A binder at this site on the ACT domain-containing protein from Anaerococcus murdochii faces mixed chemistry: a strand offering backbone hydrogen bonds, beside a helical surface where leucine and tyrosines lie among charged side chains.

Target sequence: MDKNPIVGMSDVGEFTSFKITEYLMNRKVGYIKNVLDIFQYMHIPVEHIPTSIDSISILVRSEYLEDSSKKSSIVNAINNSFDLDELVVRDFLKSIAIVGEGLKDQMTTALYIISDVLNQNQIKIEYIIQGASNNSLFILINKKDEKLCLKSLYKAIYEDKVLDK

Starting minibinder, 84 residues: GPDVELDAVADVDEDGKKTLHVLVLLDEDSALTDDEKAAEALAQVRDALRANGLLTPRAYRRAVAYVRALVAPGNFVFSIPSDN

In silico complex, binder last:
Amino acid sequence: MDKNPIVGMSDVGEFTSFKITEYLMNRKVGYIKNVLDIFQYMHIPVEHIPTSIDSISILVRSEYLEDSSKKSSIVNAINNSFDLDELVVRDFLKSIAIVGEGLKDQMTTALYIISDVLNQNQIKIEYIIQGASNNSLFILINKKDEKLCLKSLYKAIYEDKVLDK
Amino acid sequence: GPDVELDAVADVDEDGKKTLHVLVLLDEDSALTDDEKAAEALAQVRDALRANGLLTPRAYRRAVAYVRALVAPGNFVFSIPSDN
């Protein structure tokens, strides 16, 4: 890597995740749409939708759930609409956006360094999302780890210059 | 802890071009408004720019733009290069 591809790193908000697990989910046409219909009906913007074979997580900004009845209504609607195996709701997720046009060509090296730093500091990555434009990376961690995460990345990248090779 | 905690480090390339890298940590329990946090952060950024010989009207305008865009969600890192 000839120079640091990262232009900035920032807390871009607090999120709540709704993780739905259902056996054979990936074989059901329209499953994701049906989940999203609930959030559309509740007028809640959805920002990230990571999926796996039998599970989907819906990531929404926690500010849209300050009315406690909305979270309960979403949970009830999900439980009533699907024959799911598990629903896990997690609060206190902070999204750290790591951005730079150089990431388009250097994402693998950036991910290696970022993962190494977070591992050395015992910070659990709850979600990792490569931005659709390929110039951004979103790392979701517990809010309690946010300052340590940013401090540790800042030290590695700008003090120790681990990406300047 | 402090309402606004700031760290800054200057980088110098082979051509002598300086870049200031700034870490801003905000206390979520602070009684300060976003505008007050931004003002305190900018005072510290100005001091860091001056200490590193990087304080110009253009550099400060860039700092204002970054801090105002990023202070509301929380903590952030940005960089200000010397030539602009």
């Amino acid at each position: 890597m000839d120079k640091n591809p990262i232009v900035g790193m920032s807390d871009v908000g607090e999120f709540t995740s709704f993780k739905i697990t259902e056996y054979l989910m990936n074989r059901k046409v329209g499953y994701i749409k049906n989940v999203l219909d609930i959030f559309q009906y509740m007028h809640i913007p959805v920002e990230h939708i990571p999926t796996s074979i039998d599970s989907i997580s819906i990531l929404v900004r926690s500010e849209y759930l300050e009315d406690s009845s909305k979270k309960s209504s979403i949970v009830n609607a999900i439980n009533n609409s699907f024959d799911l195996d598990e629903l896990v709701v997690r609060d206190f997720l902070k999204s750290i956006a790591i951005v730079g046009e150089g990431l388009k060509d250097q994402m693998t090296t950036a991910l290696y360094i970022i993962s190494d730093v977070l591992n050395q500091n015992q910070i659990k990555i709850e979600y990792i999302i490569q931005g659709a434009s390929n110039n951004s990376l979103f790392i979701l961690i517990n809010k309690k780890d946010e300052k340590l995460c940013l401090k540790s990345l800042y030290k590695a990248i700008y003090e120790d210059k681990v990406l300047d090779k | 802890g402090p309402d606004v905690e700031l760290d800054a480090v200057a980088d110098v390339d082979e051509d002598g071009k300086k870049t200031l890298h700034v870490l801003v940590l905000l206390d979520e329990d602070s009684a300060l408004t976003d505008d007050e946090k931004a003002a305190e952060a900018l005072a510290q950024v100005r001091d860091a720019l001056r200490a590193n010989g990087l304080l110009t009207p253009r550099a400060y305008r860039r700092a204002v733009a970054y801090v105002r865009a990023l202070v509301a969600p929380g903590n952030f890192v940005f960089s200000i290069p010397s030539d602009n």

All structures and binding changes here are computed predictions, not measurements. Each variant is made from the incumbent, the best design so far, and its mutations carry forward only if it wins.

Problem: How does a variant with E to P at position 14, F to K at 76 and V to A at 77 compare with the starting design in predicted affinity?

Solution: It falls short. On the binder's third strand, A77 keeps the backbone pairing with target M9 but loses valine's contact with Y154 and Y158, a plausible cost. Binder K76 still meets target S10, and loop position 14 stays uninvolved.

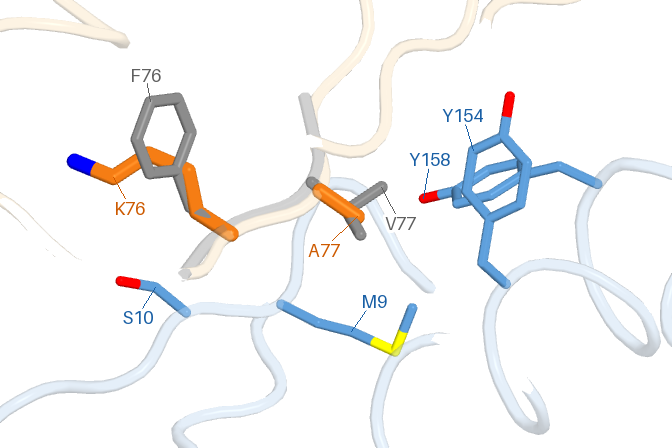
V to A at position 77 and F to K at 76, old side chains gray and new orange, with target M9, S10, Y154 and Y158 in blue. Here and below, any dashes link polar atoms that lie close in one sampled model; the text follows the consensus of the predictions, so the two can differ.

Problem: Do H to M at position 21 and L to V at 23 compromise predicted binding?

Solution: Yes, severely. In the incumbent's second strand, H21 touches target Y154 and Y158, while L23 covers target L150, K151 and Y154. The variant cannot be placed reliably, so lost packing is only an inference.

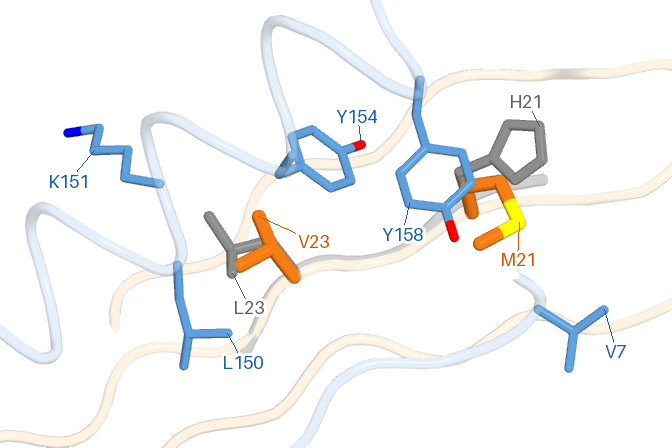
H to M at position 21 and L to V at 23, near target L150, K151, Y154 and Y158.

Problem: Would the binder be expected to bind better or worse after L to I at positions 23 and 70?

Solution: Worse, apparently. Binder I23 keeps leucine's partners, but helix position 70 loses its faint touch on target S10, and binder D7 leaves target Y154. Isoleucine's earlier branch may fit less well.

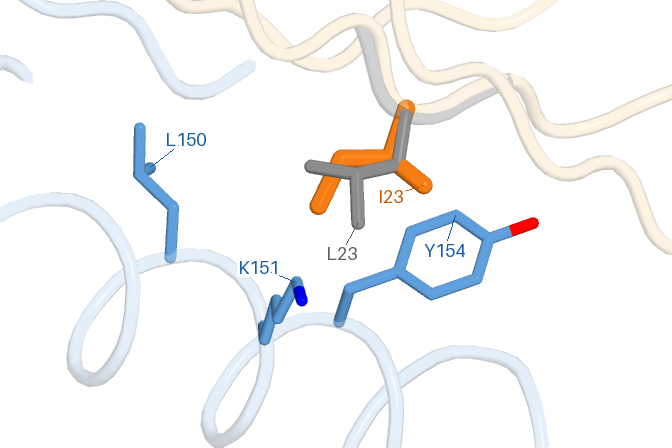
L to I at position 23, with target L150, K151 and Y154.

Problem: Are E to W at position 28, E to R at 40 and L to H at 70 together positive, negative or null for predicted affinity?

Solution: Positive, most likely, and all three carry forward. Loop position 28, previously unengaged, now lays a broad ring against target K94, K143 and E146, probably along their hydrocarbon stems. Binder H70 and Y66 engage target S10, while R40 has no steady partner. The gains apparently outweigh contacts lost with target K147, L150 and K151.

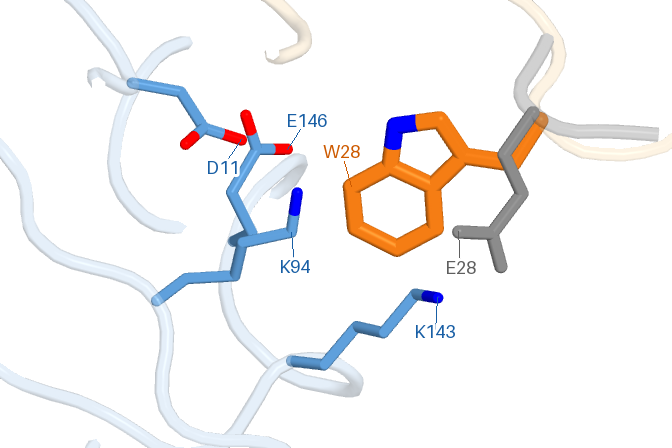
E to W at position 28, with target K94, K143 and E146.

Problem: How does a variant with L to N at position 25 and H to N at 70 compare with the incumbent in modelled affinity?

Solution: It falls far short, with no dependable bound structure. Binder L25 normally rests on target K147 and K151, and H70 on target S10. Small, polar asparagine may replace that packing poorly.

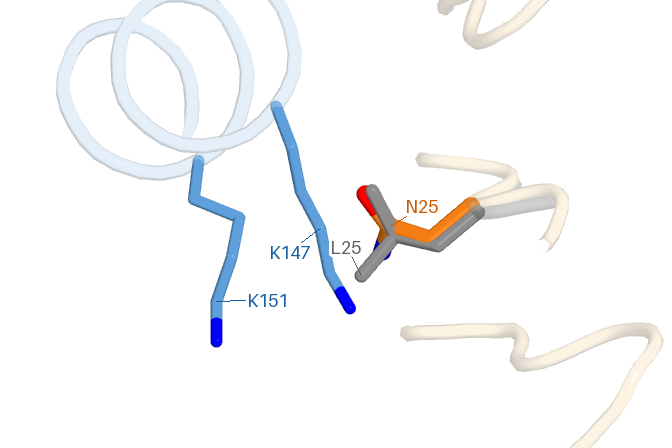
L to N at position 25, laid onto the incumbent's pose beside target K147 and K151.

Problem: Do D to E at position 7 and F to V at 78 compromise predicted binding?

Solution: Yes, greatly. The longer acid on the binder's first strand loses target Y154 yet stays near the negative E159, perhaps keeping repulsion without packing. Binder position 78 no longer grazes target V7, and Y66 loses its hydrogen bond to target S10.

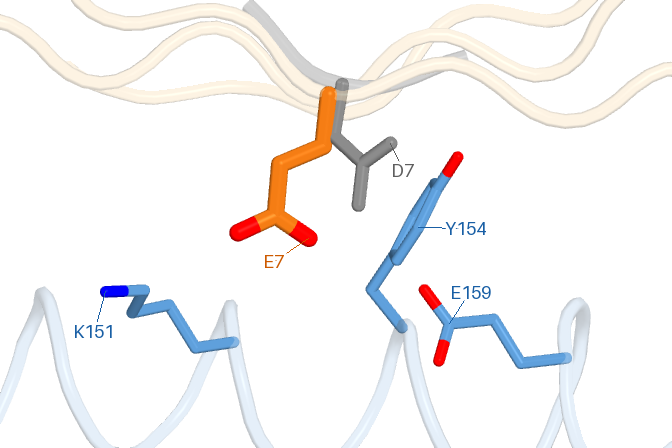
D to E at position 7, with target K151, Y154 and E159.

Problem: Is binding predicted to be better or worse after N to D at position 75 and S to T at 79?

Solution: Better, and both mutations join the incumbent. In the binder's loop, D75 gains a salt bridge to target K147 despite the nearby acid E146. Binder T79 hydrogen-bonds to the backbone of target V7, which serine only brushes, extending the strand pairing. The earlier contacts with target K147, L150 and K151 also return. Either mutation could be responsible.

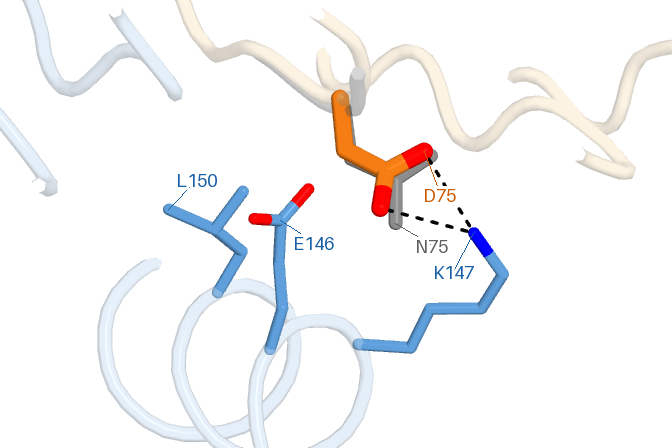
N to D at position 75, with target E146, K147 and L150.

Problem: Are Y to W at position 66 and D to Y at 75 positive, negative or null for predicted affinity?

Solution: Strongly negative, most likely. No trustworthy complex emerges, but the mutations remove the binder's hydroxyl near target S10 and its charge facing target K147, either of which may matter.

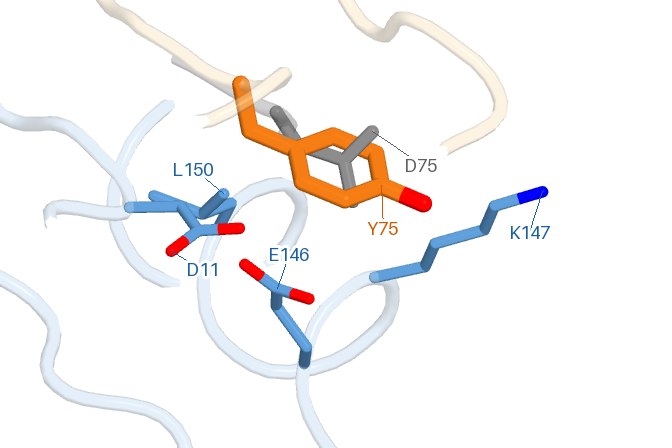
D to Y at position 75, with target D11, E146, K147 and L150.

Problem: How does a variant with V to A at position 9 and V to Y at 77 compare in expected affinity?

Solution: It falls far below the incumbent, and its placement is uncertain. Both binder valines normally contact target Y158. Alanine may be too small there, and tyrosine too bulky.

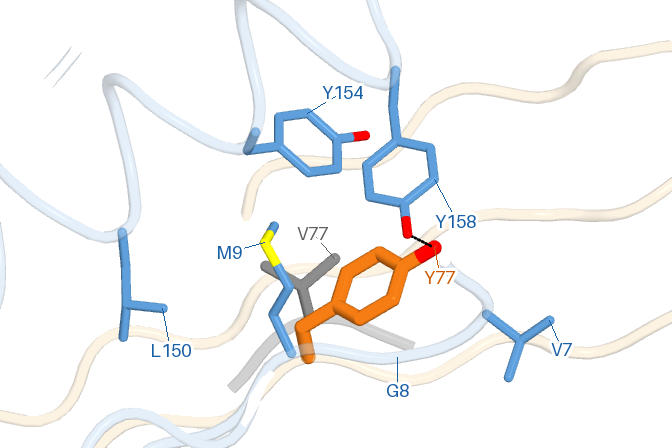
V to Y at position 77, with target M9, L150, Y154 and Y158.

Problem: Do L to A at position 23, L to T at 25 and L to Y at 26 compromise modelled binding?

Solution: Yes, badly, leaving no reliable arrangement to inspect. Shrinking binder L23 and L25 probably strips nonpolar cover from the target helix. Binder L26 bonds to target K147 through its backbone, so tyrosine's effect is unclear.

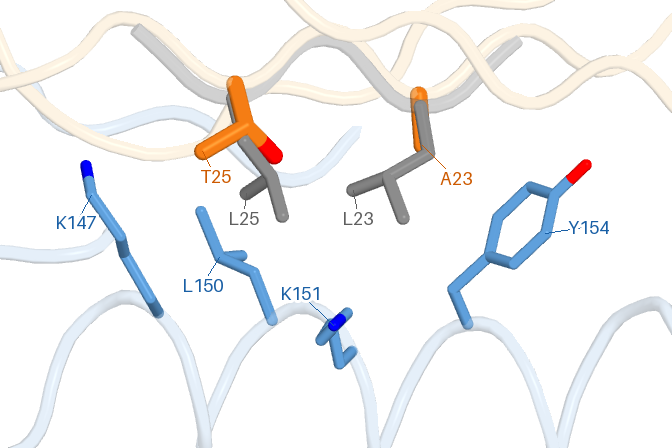
L to A at position 23 and L to T at 25, laid onto the incumbent's pose beside target K147, L150, K151 and Y154.

Problem: Would predicted binding be better or worse after D to R at position 15 and A to R at 48?

Solution: Better, so both are kept. Neither binder position, in a loop and the first helix respectively, holds a target contact before or after. However, target K3 gains a salt bridge with binder D11 and a hydrogen bond with the backbone of binder V12, suggesting an indirect effect.

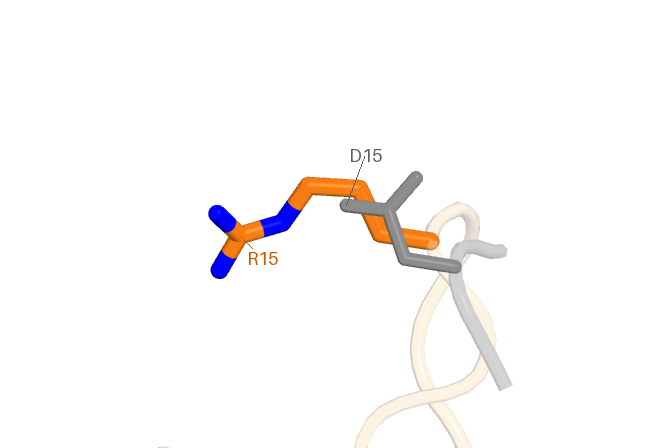
D to R at position 15, with no target residue close enough to draw.

Problem: Are A to V at position 8, L to I at 25 and Y to K at 66 positive, negative or null for computed affinity?

Solution: Most likely very negative. Binder I25 retains both target lysines, but position 8 loses its backbone hydrogen bond to target Y154, and K66 gives up target S10. The new bonds to target K3 vanish too, so several losses may contribute.

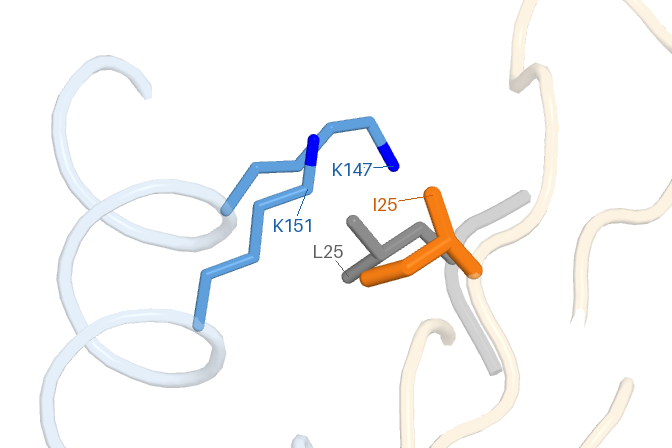
L to I at position 25, with target K147 and K151.

Problem: How does a variant with Y to S at position 66 and V to F at 77 compare in predicted affinity?

Solution: It trails the incumbent by far. Binder F77 additionally reaches target G8, L150 and L153, but D7, A8 and V9 on the binder each lose a contact with the target tyrosines. The ring may displace that strand, though binder S66 also loses the bond to target S10.

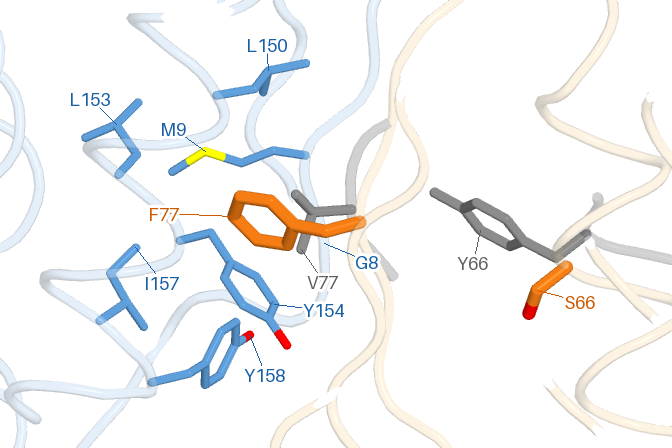
V to F at position 77 and Y to S at 66, with target M9, L150, L153, Y154 and Y158.

Problem: Do D to Y at position 7 and D to Q at 75 compromise expected binding?

Solution: Yes, heavily. Both remove an acid from beside a target acid, and binder Y7 adds a hydrogen bond to target K151. Yet binder Q75 cannot keep the salt bridge to target K147, and bonds to target K3, S10 and Y154 disappear, apparently outweighing the relief.

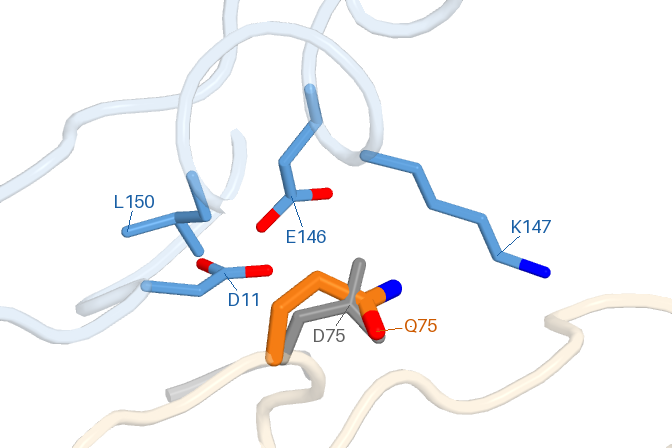
D to Q at position 75, with target D11, E146, K147 and L150.

Problem: Would modelled binding be better or worse after E to L at position 14, L to M at 23 and W to E at 28?

Solution: Much worse, apparently. Binder L14 still touches target K3, but M23 loses target L150. Binder E28 trades tryptophan's broad packing for a salt bridge to target K143, seemingly a poor exchange.

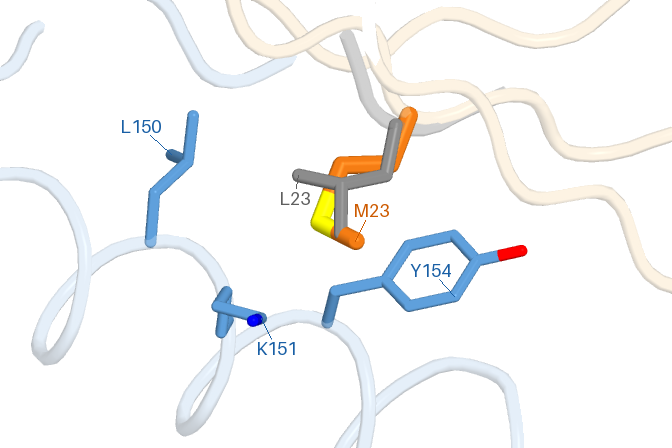
L to M at position 23, with target L150, K151 and Y154.

Problem: Are V to A at positions 9 and 22 and V to I at 12 positive, negative or null for predicted affinity?

Solution: Sharply negative, most likely. Binder A9 keeps its backbone bond to target Y154 but no longer reaches Y158, while binder I12 loses target K3. Binder position 22 remains marginal. The first strand may be loosening.

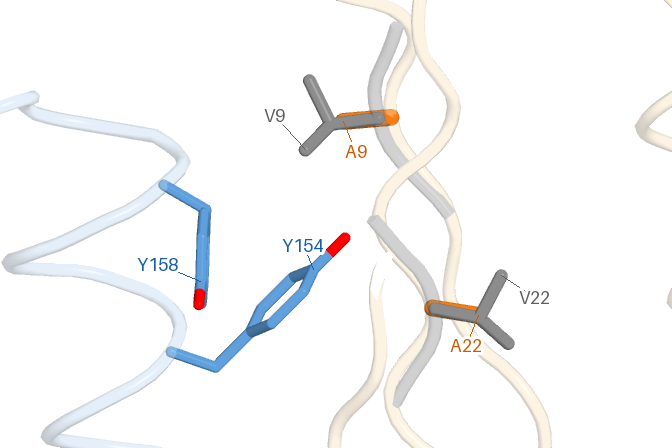
V to A at positions 9 and 22, with target Y154 and Y158.

Problem: How does a variant with D to F at position 7 and L to W at 25 compare in computed affinity?

Solution: It falls far short of the incumbent. Binder F7 now leans on target K151, and W25 keeps leucine's partners, but binder E5 loses its salt bridge to that lysine. The two rings may crowd it.

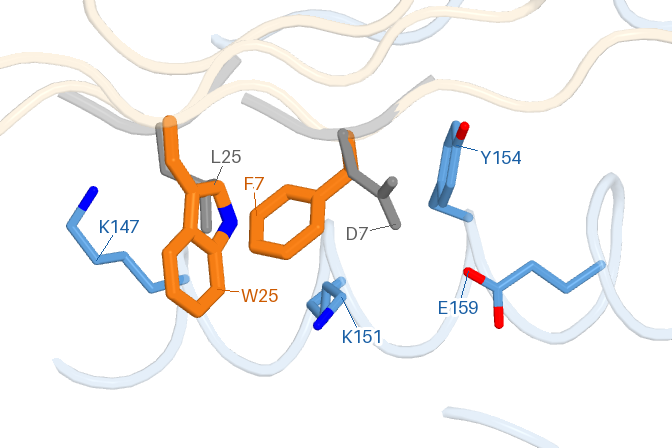
D to F at position 7 and L to W at 25, with target K147, K151, Y154 and E159.

The best design carries W28, R40, H70, D75, T79, R15 and R48. It has a confidently modelled interface and is predicted to bind far better than the start.

Final sequence: GPDVELDAVADVDERGKKTLHVLVLLDWDSALTDDEKAARALAQVRDRLRANGLLTPRAYRRAVAYVRAHVAPGDFVFTIPSDN

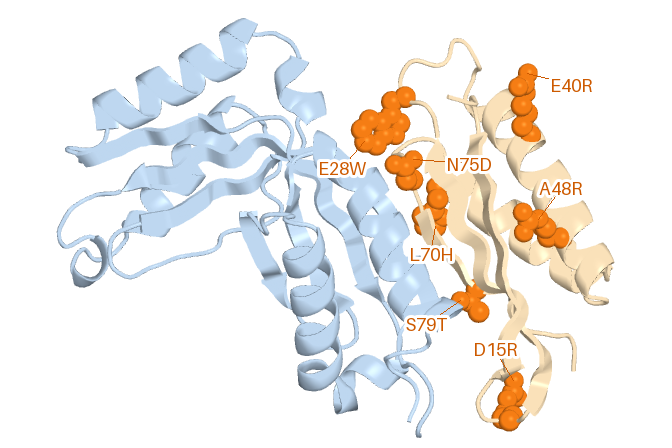
The final complex, target pale blue and binder pale orange, with mutated side chains as orange spheres.

The predictions favor a binder whose positions 75, 77 and 79 pair with the target backbone at D11, M9 and V7. Against the target helix, they favor medium-sized nonpolar side chains: valine at binder positions 9 and 77, and leucine at 23 and 25. Around that core they prefer tryptophan at 28, tyrosine at 66 for target S10, a short aspartate at 7, and acids at 5, 11 and 75 facing target lysines.

Because mutations arrive in groups, each preference is an inference. The predictions argue against shrinking, enlarging or reshaping the core side chains, and against removing an acid merely because another lies nearby. Added contacts appear to offer little when they cost the hydrogen bonds and salt bridges already in place.